Scientist: The target is mitochondrial inner membrane protease subunit 2 from commelinids, or possibly one domain of it.

Target sequence: MRTGNSLWLLTKKALTGALIGVTISDRYVTLSPVRGSSMHPTFTGSSTSFPGSLKGDVVLVERFCLQKYKFSHGDVIIFRSPTNQKQMFVKRLIALPGDWIQVPESSEILQIQEGHCWVEGDNPASSLDSRSFGPIPLGLVQGRVTHVIWPPQRIGQVERKMPTGRISPY

Starting minibinder: MIKIYMSQLKKGIFNASVLDDDGNYYFGFIQDGIFKLYSEDGEEILLETEIDAKSIEDALDQLIERLSDTYEVVKKDPNSIELRKK

Colleague: All the structures and effects on binding here are computed predictions, not laboratory measurements.

Scientist: The binder's Tyr25, in strand 3, rests against target Tyr69, Gly115, Leu138 and Gly139. Does Y25L improve predicted binding?

Colleague: No, it is a regression, and the variant has no reliable placement on the target. Leucine is hydrophobic too, but probably cannot cover the surface that a broad, flat ring does. The starting sequence remains the working design.

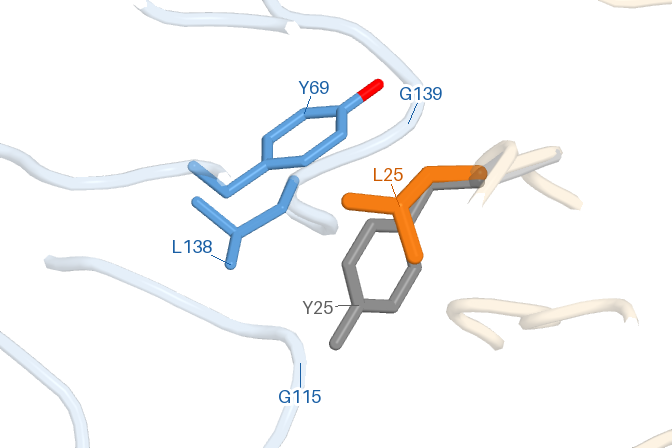
Y25L laid onto the earlier pose, with the old side chain gray, the new one orange, and target Tyr69, Gly115, Leu138 and Gly139 blue. These views use one predicted model apiece and draw its polar contacts as dashes; some don't hold up in repeat predictions, and the text doesn't count them.

Scientist: In binder strand 1, the Met6 backbone hydrogen-bonds to target Gln113. In strand 2, Ser17 bonds to the target's Gly115 backbone and lies against Gly115 and Pro137. Does M6T+S17M leave modelled binding unchanged?

Colleague: No, predicted binding goes down, and the binder's position becomes uncertain. Methionine lacks serine's hydroxyl and may be too long for this spot, though either replacement could be responsible.

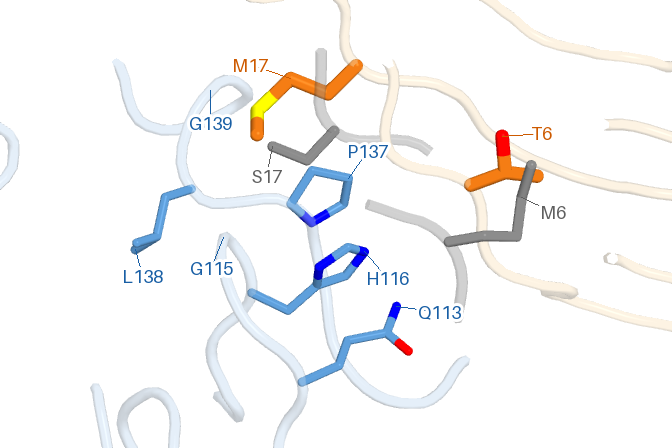
M6T+S17M with target Gln113, Gly115, His116 and Pro137.

Scientist: S17Y+G23M changes that serine along with the binder's Gly23, which grazes target Tyr69 from strand 3. Does it make the predicted association less stable?

Colleague: Yes, the computed association is less stable, with no clear docking arrangement. A ring at position 17 could crowd the target backbone, but losing glycine's flexibility might also strain the binder.

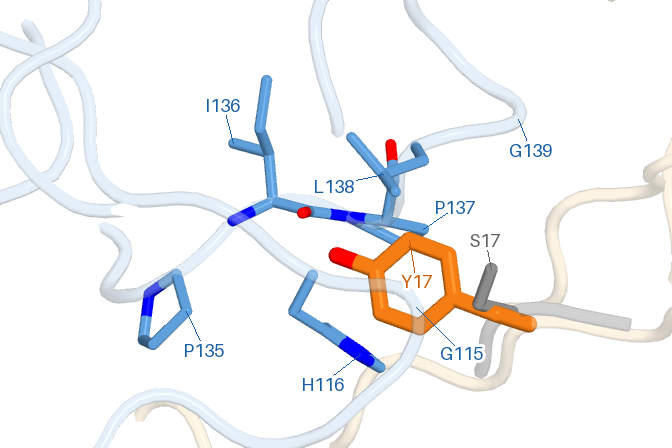
S17Y laid onto the earlier pose, near target Gly115, His116, Pro137 and Leu138.

Scientist: The binder's Phe27, in strand 3, contacts target Arg80, Gln85, Pro137, Gly139 and Leu140. Any expected binding penalty from F27K?

Colleague: Yes, a predicted penalty, and the new contacts are too uncertain to describe. Lysine probably loses the ring's packing while bringing a positive charge to a partly nonpolar patch near the target's Arg80.

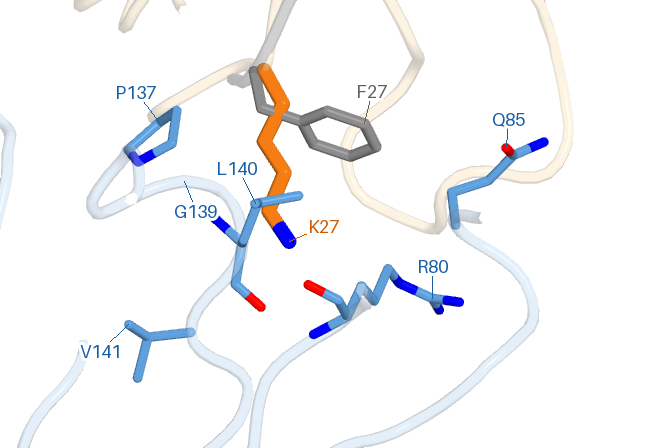
F27K laid onto the earlier pose, among target Arg80, Gln85, Pro137, Gly139 and Leu140.

Scientist: The binder's Ile56, in helix 1, has no lasting target contact, and its loop residue Asn79 only brushes target Gln113. Say whether I56V+N79K hurts or helps modelled binding.

Colleague: Neither; the prediction is about the same. Val56 stays off the interface and Lys79 keeps the glancing contact, which may explain it. The binder's Ser17 gains a hydrogen bond to the target's Leu138 backbone, but the variant is not kept.

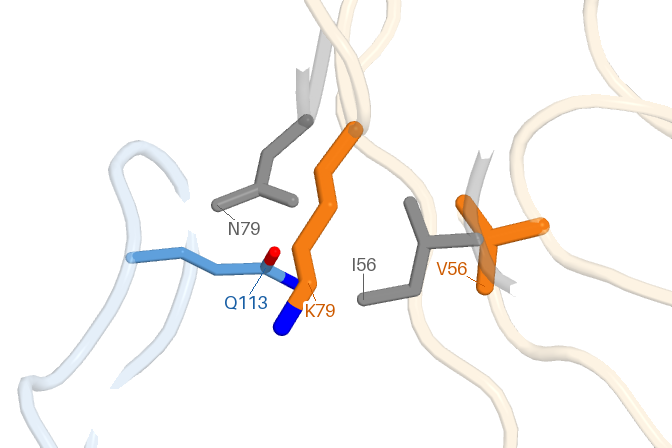
I56V+N79K with target Gln113.

Scientist: Back at binder Ser17, beside target Gly115 and Pro137, does S17I represent an improvement in predicted binding?

Colleague: No, a regression, with no dependable bound structure. This time position 17 alone is responsible. Isoleucine's branched side chain cannot hydrogen-bond and probably needs more room than the site offers.

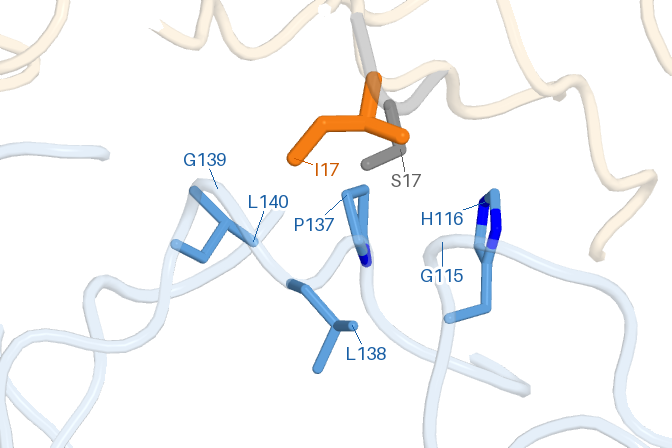
S17I laid onto the earlier pose, beside target Gly115, Pro137, Leu138 and Gly139.

Scientist: S17N puts an amide where the binder's hydroxyl meets the target's Gly115 backbone. Does that leave computed binding unchanged?

Colleague: No, it goes down in the prediction, and placement is again doubtful. Polarity alone seems insufficient: asparagine can donate hydrogen bonds, but its greater reach may not suit such close quarters.

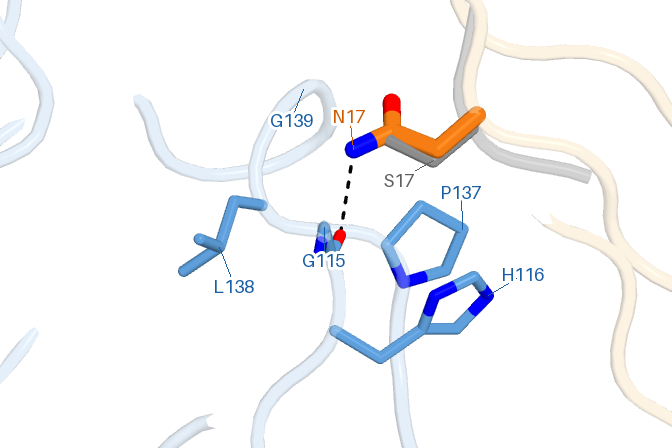
S17N with target Gly115, His116, Pro137, Leu138 and Gly139.

Scientist: F27L replaces the binder ring that lies against target Pro137, Gly139, Leu140, Arg80 and Gln85. Does the modelled association become less stable?

Colleague: Yes, it is predicted to be less stable, and no convincing complex emerges. Since both leucine and lysine fall short, the site likely favors an aromatic face over hydrophobicity alone.

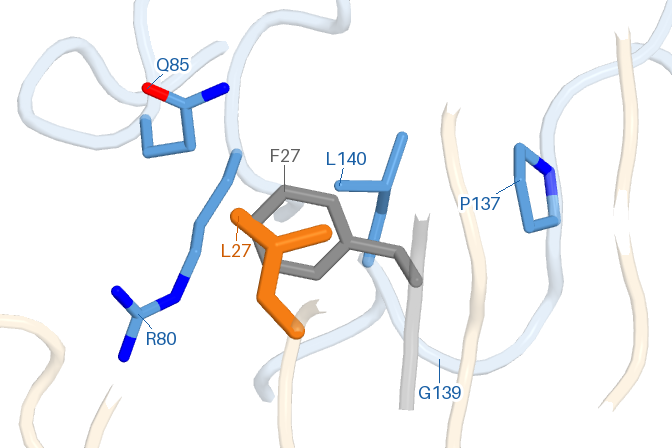
F27L with target Arg80, Gln85, Pro137, Gly139 and Leu140.

Scientist: The binder's Tyr5, in strand 1, leans on target loop residues Glu114 and Gly115. Any predicted binding penalty from Y5Q?

Colleague: Yes, a penalty, and the modelled binder finds no settled position. Glycine leaves the target backbone exposed, and a flat ring probably covers it better than flexible glutamine. The working design is still the starting sequence.

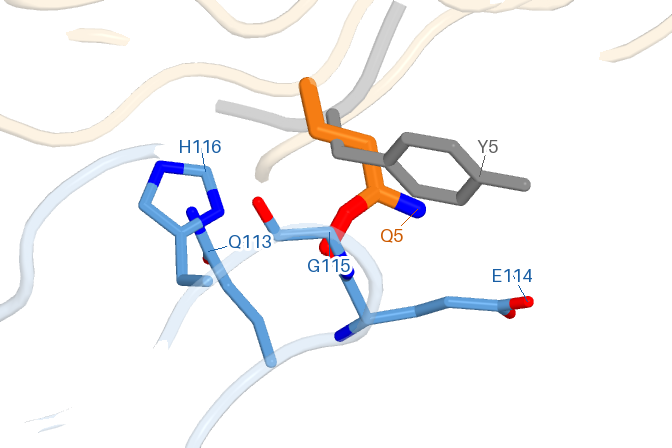
Y5Q with target Gln113, Glu114, Gly115 and His116.

Scientist: The binder's Asn24, in strand 3, makes no consistent target contact, and its loop residue Glu40 just reaches target Gln142. Say whether N24E+E40R hurts or helps.

Colleague: It helps predicted binding greatly, and both replacements enter the working design. Arg40 hydrogen-bonds to the target's Leu66 backbone and Tyr69, while its own backbone bonds to target Gln142. Glu24 only skims that tyrosine. Arginine's long reach and hydrogen-bond donors offer a plausible explanation, but this variant cannot apportion the credit.

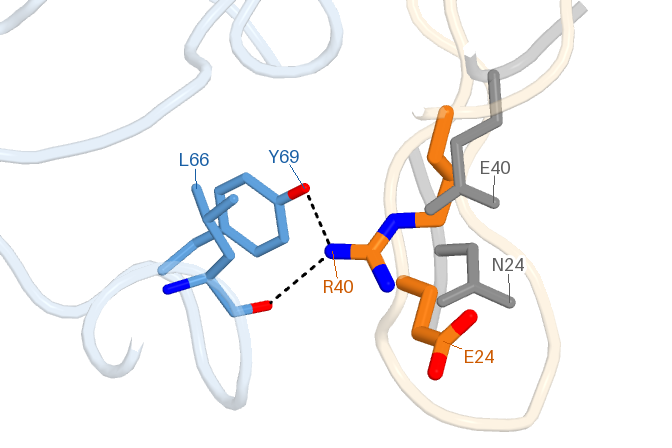
N24E+E40R with target Leu66 and Tyr69.

Scientist: The binder's Met6 has its backbone bond to target Gln113, and its Tyr38, in strand 4, rests on target Gln85. Does M6Q+Y38R improve predicted binding over the new working design?

Colleague: No, it is a large regression, with no trustworthy pose. Glutamine could in principle keep a backbone bond, so losing the tyrosine's packing is a reasonable suspicion. Neither replacement is isolated, however.

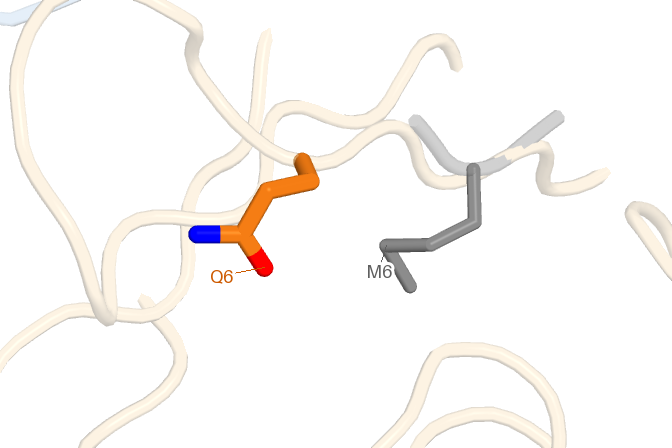
M6Q laid onto the earlier pose, with no target residue close enough to draw.

Scientist: In binder strand 1, Tyr5 covers target Glu114 and Gly115, while Ser7 touches and hydrogen-bonds to target His116. Does Y5H+S7T leave expected binding unchanged?

Colleague: No, predicted binding goes down. His5 retains target Glu114 but loses Gly115, and Thr7 touches target His116 without the hydrogen bond. A smaller ring, a repositioned hydroxyl or both could account for it.

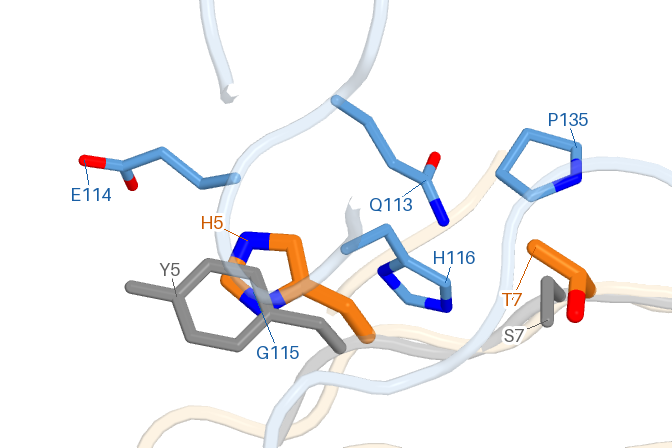
Y5H+S7T with target Glu114, Gly115 and His116.

Scientist: The binder's Ser17 still sits against target Gly115 and Pro137, bonded to the glycine's backbone. Does S17L make the computed association less stable?

Colleague: Yes, much less stable in the prediction, and the binder cannot be placed reliably. Methionine, tyrosine, isoleucine, asparagine and leucine are all larger than serine, consistent with a tight space suited to a small hydroxyl.

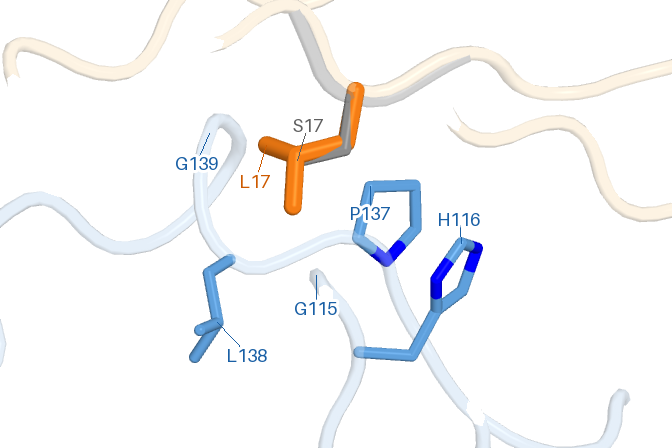
S17L laid onto the earlier pose, near target Gly115, Pro137, Leu138 and Gly139.

Scientist: The binder's Arg40 hydrogen-bonds with target Leu66, Tyr69 and Gln142. Any modelled binding penalty from R40P?

Colleague: Yes, a predicted penalty, so arginine stays. Pro40 loses those bonds and merely grazes target Arg80 and Gln142. That suggests the bonds matter, although proline also restricts the backbone and may reshape the loop.

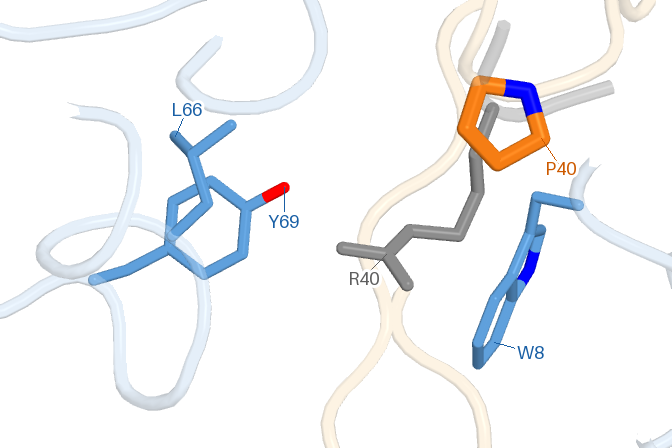
R40P with target Trp8, Leu66 and Tyr69.

Scientist: The binder's Glu24 makes only faint contact with target Tyr69. Say whether E24L hurts or helps.

Colleague: It helps predicted binding and joins the working design. Leu24 lightly touches target Leu66, Gln67 and Tyr69, where a nonpolar side chain may be more comfortable than a charge. Yet binder Phe27 loses its packing against target Arg80, and binder Phe29 against target Pro82 and Gln85, so the contacts do not fully explain the gain.

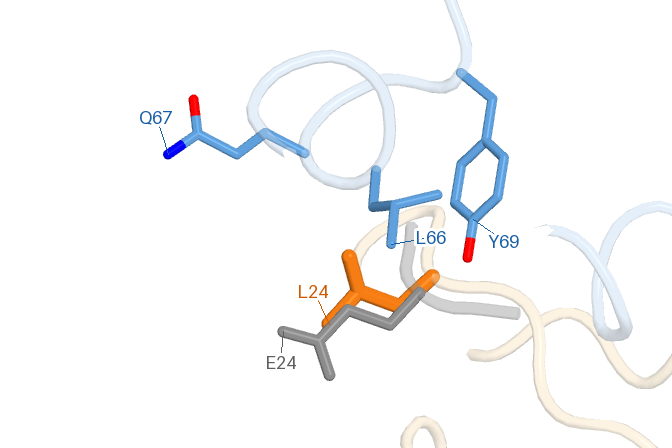
E24L with target Leu66, Gln67 and Tyr69.

Scientist: The binder's Phe27 now lies against target Gly139 and Leu140. Does F27Y represent an improvement in predicted binding?

Colleague: Yes, an improvement, and it is kept. Tyr27 hydrogen-bonds to target Gln85 and nestles against Gln85, Pro137, Gly139 and Leu140. The binder's Ser17 also gains bonds to the backbone of target Leu138 and Gly139. Tyrosine likely works by preserving the ring that lysine and leucine lack while adding a hydroxyl for the nearby amide.

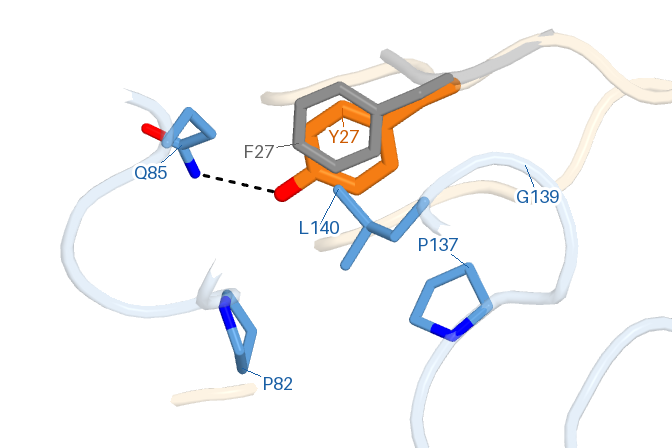
F27Y with target Pro82, Gln85, Pro137, Gly139 and Leu140.

Scientist: Which design is best overall?

Colleague: The one carrying N24L+F27Y+E40R relative to the start, which is predicted to bind far better than the starting design.

Final sequence: MIKIYMSQLKKGIFNASVLDDDGLYYYGFIQDGIFKLYSRDGEEILLETEIDAKSIEDALDQLIERLSDTYEVVKKDPNSIELRKK

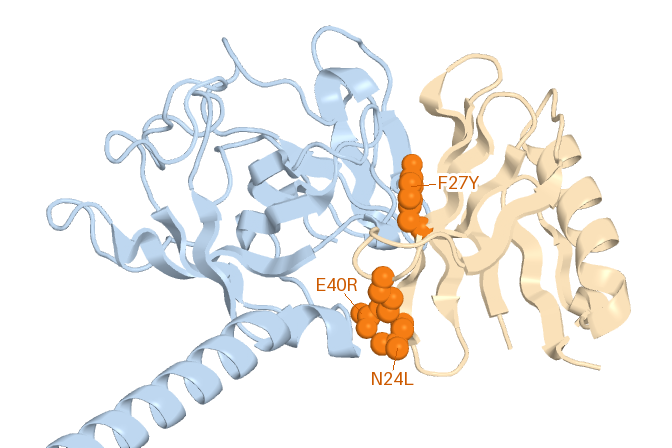
The final complex, with the target pale blue, the binder pale orange and side chains that differ from the start as orange spheres.

Scientist: What does this target want from a binder?

Colleague: The predictions favor aromatic rings around a small polar residue on the binder's strands. Binder Tyr5 covers target Glu114 and Gly115, binder Tyr25 meets target Tyr69, Gly115 and Leu138, and binder Tyr27 spans target Pro137, Gly139 and Leu140 while bonding to Gln85. Among these rings, Ser17 hydrogen-bonds to the target backbone.

They also favor leucine over glutamate at binder position 24, which ends up against target Gln67, and arginine at position 40, reaching target Leu66 and Tyr69. In the final model, binder Ser7 bonds to target His116 and binder Glu43 forms a salt bridge with target Arg80, though neither contribution is isolated.

The predictions argue against enlarging binder Ser17, giving up the rings at positions 5, 25 and 27, or putting proline at position 40.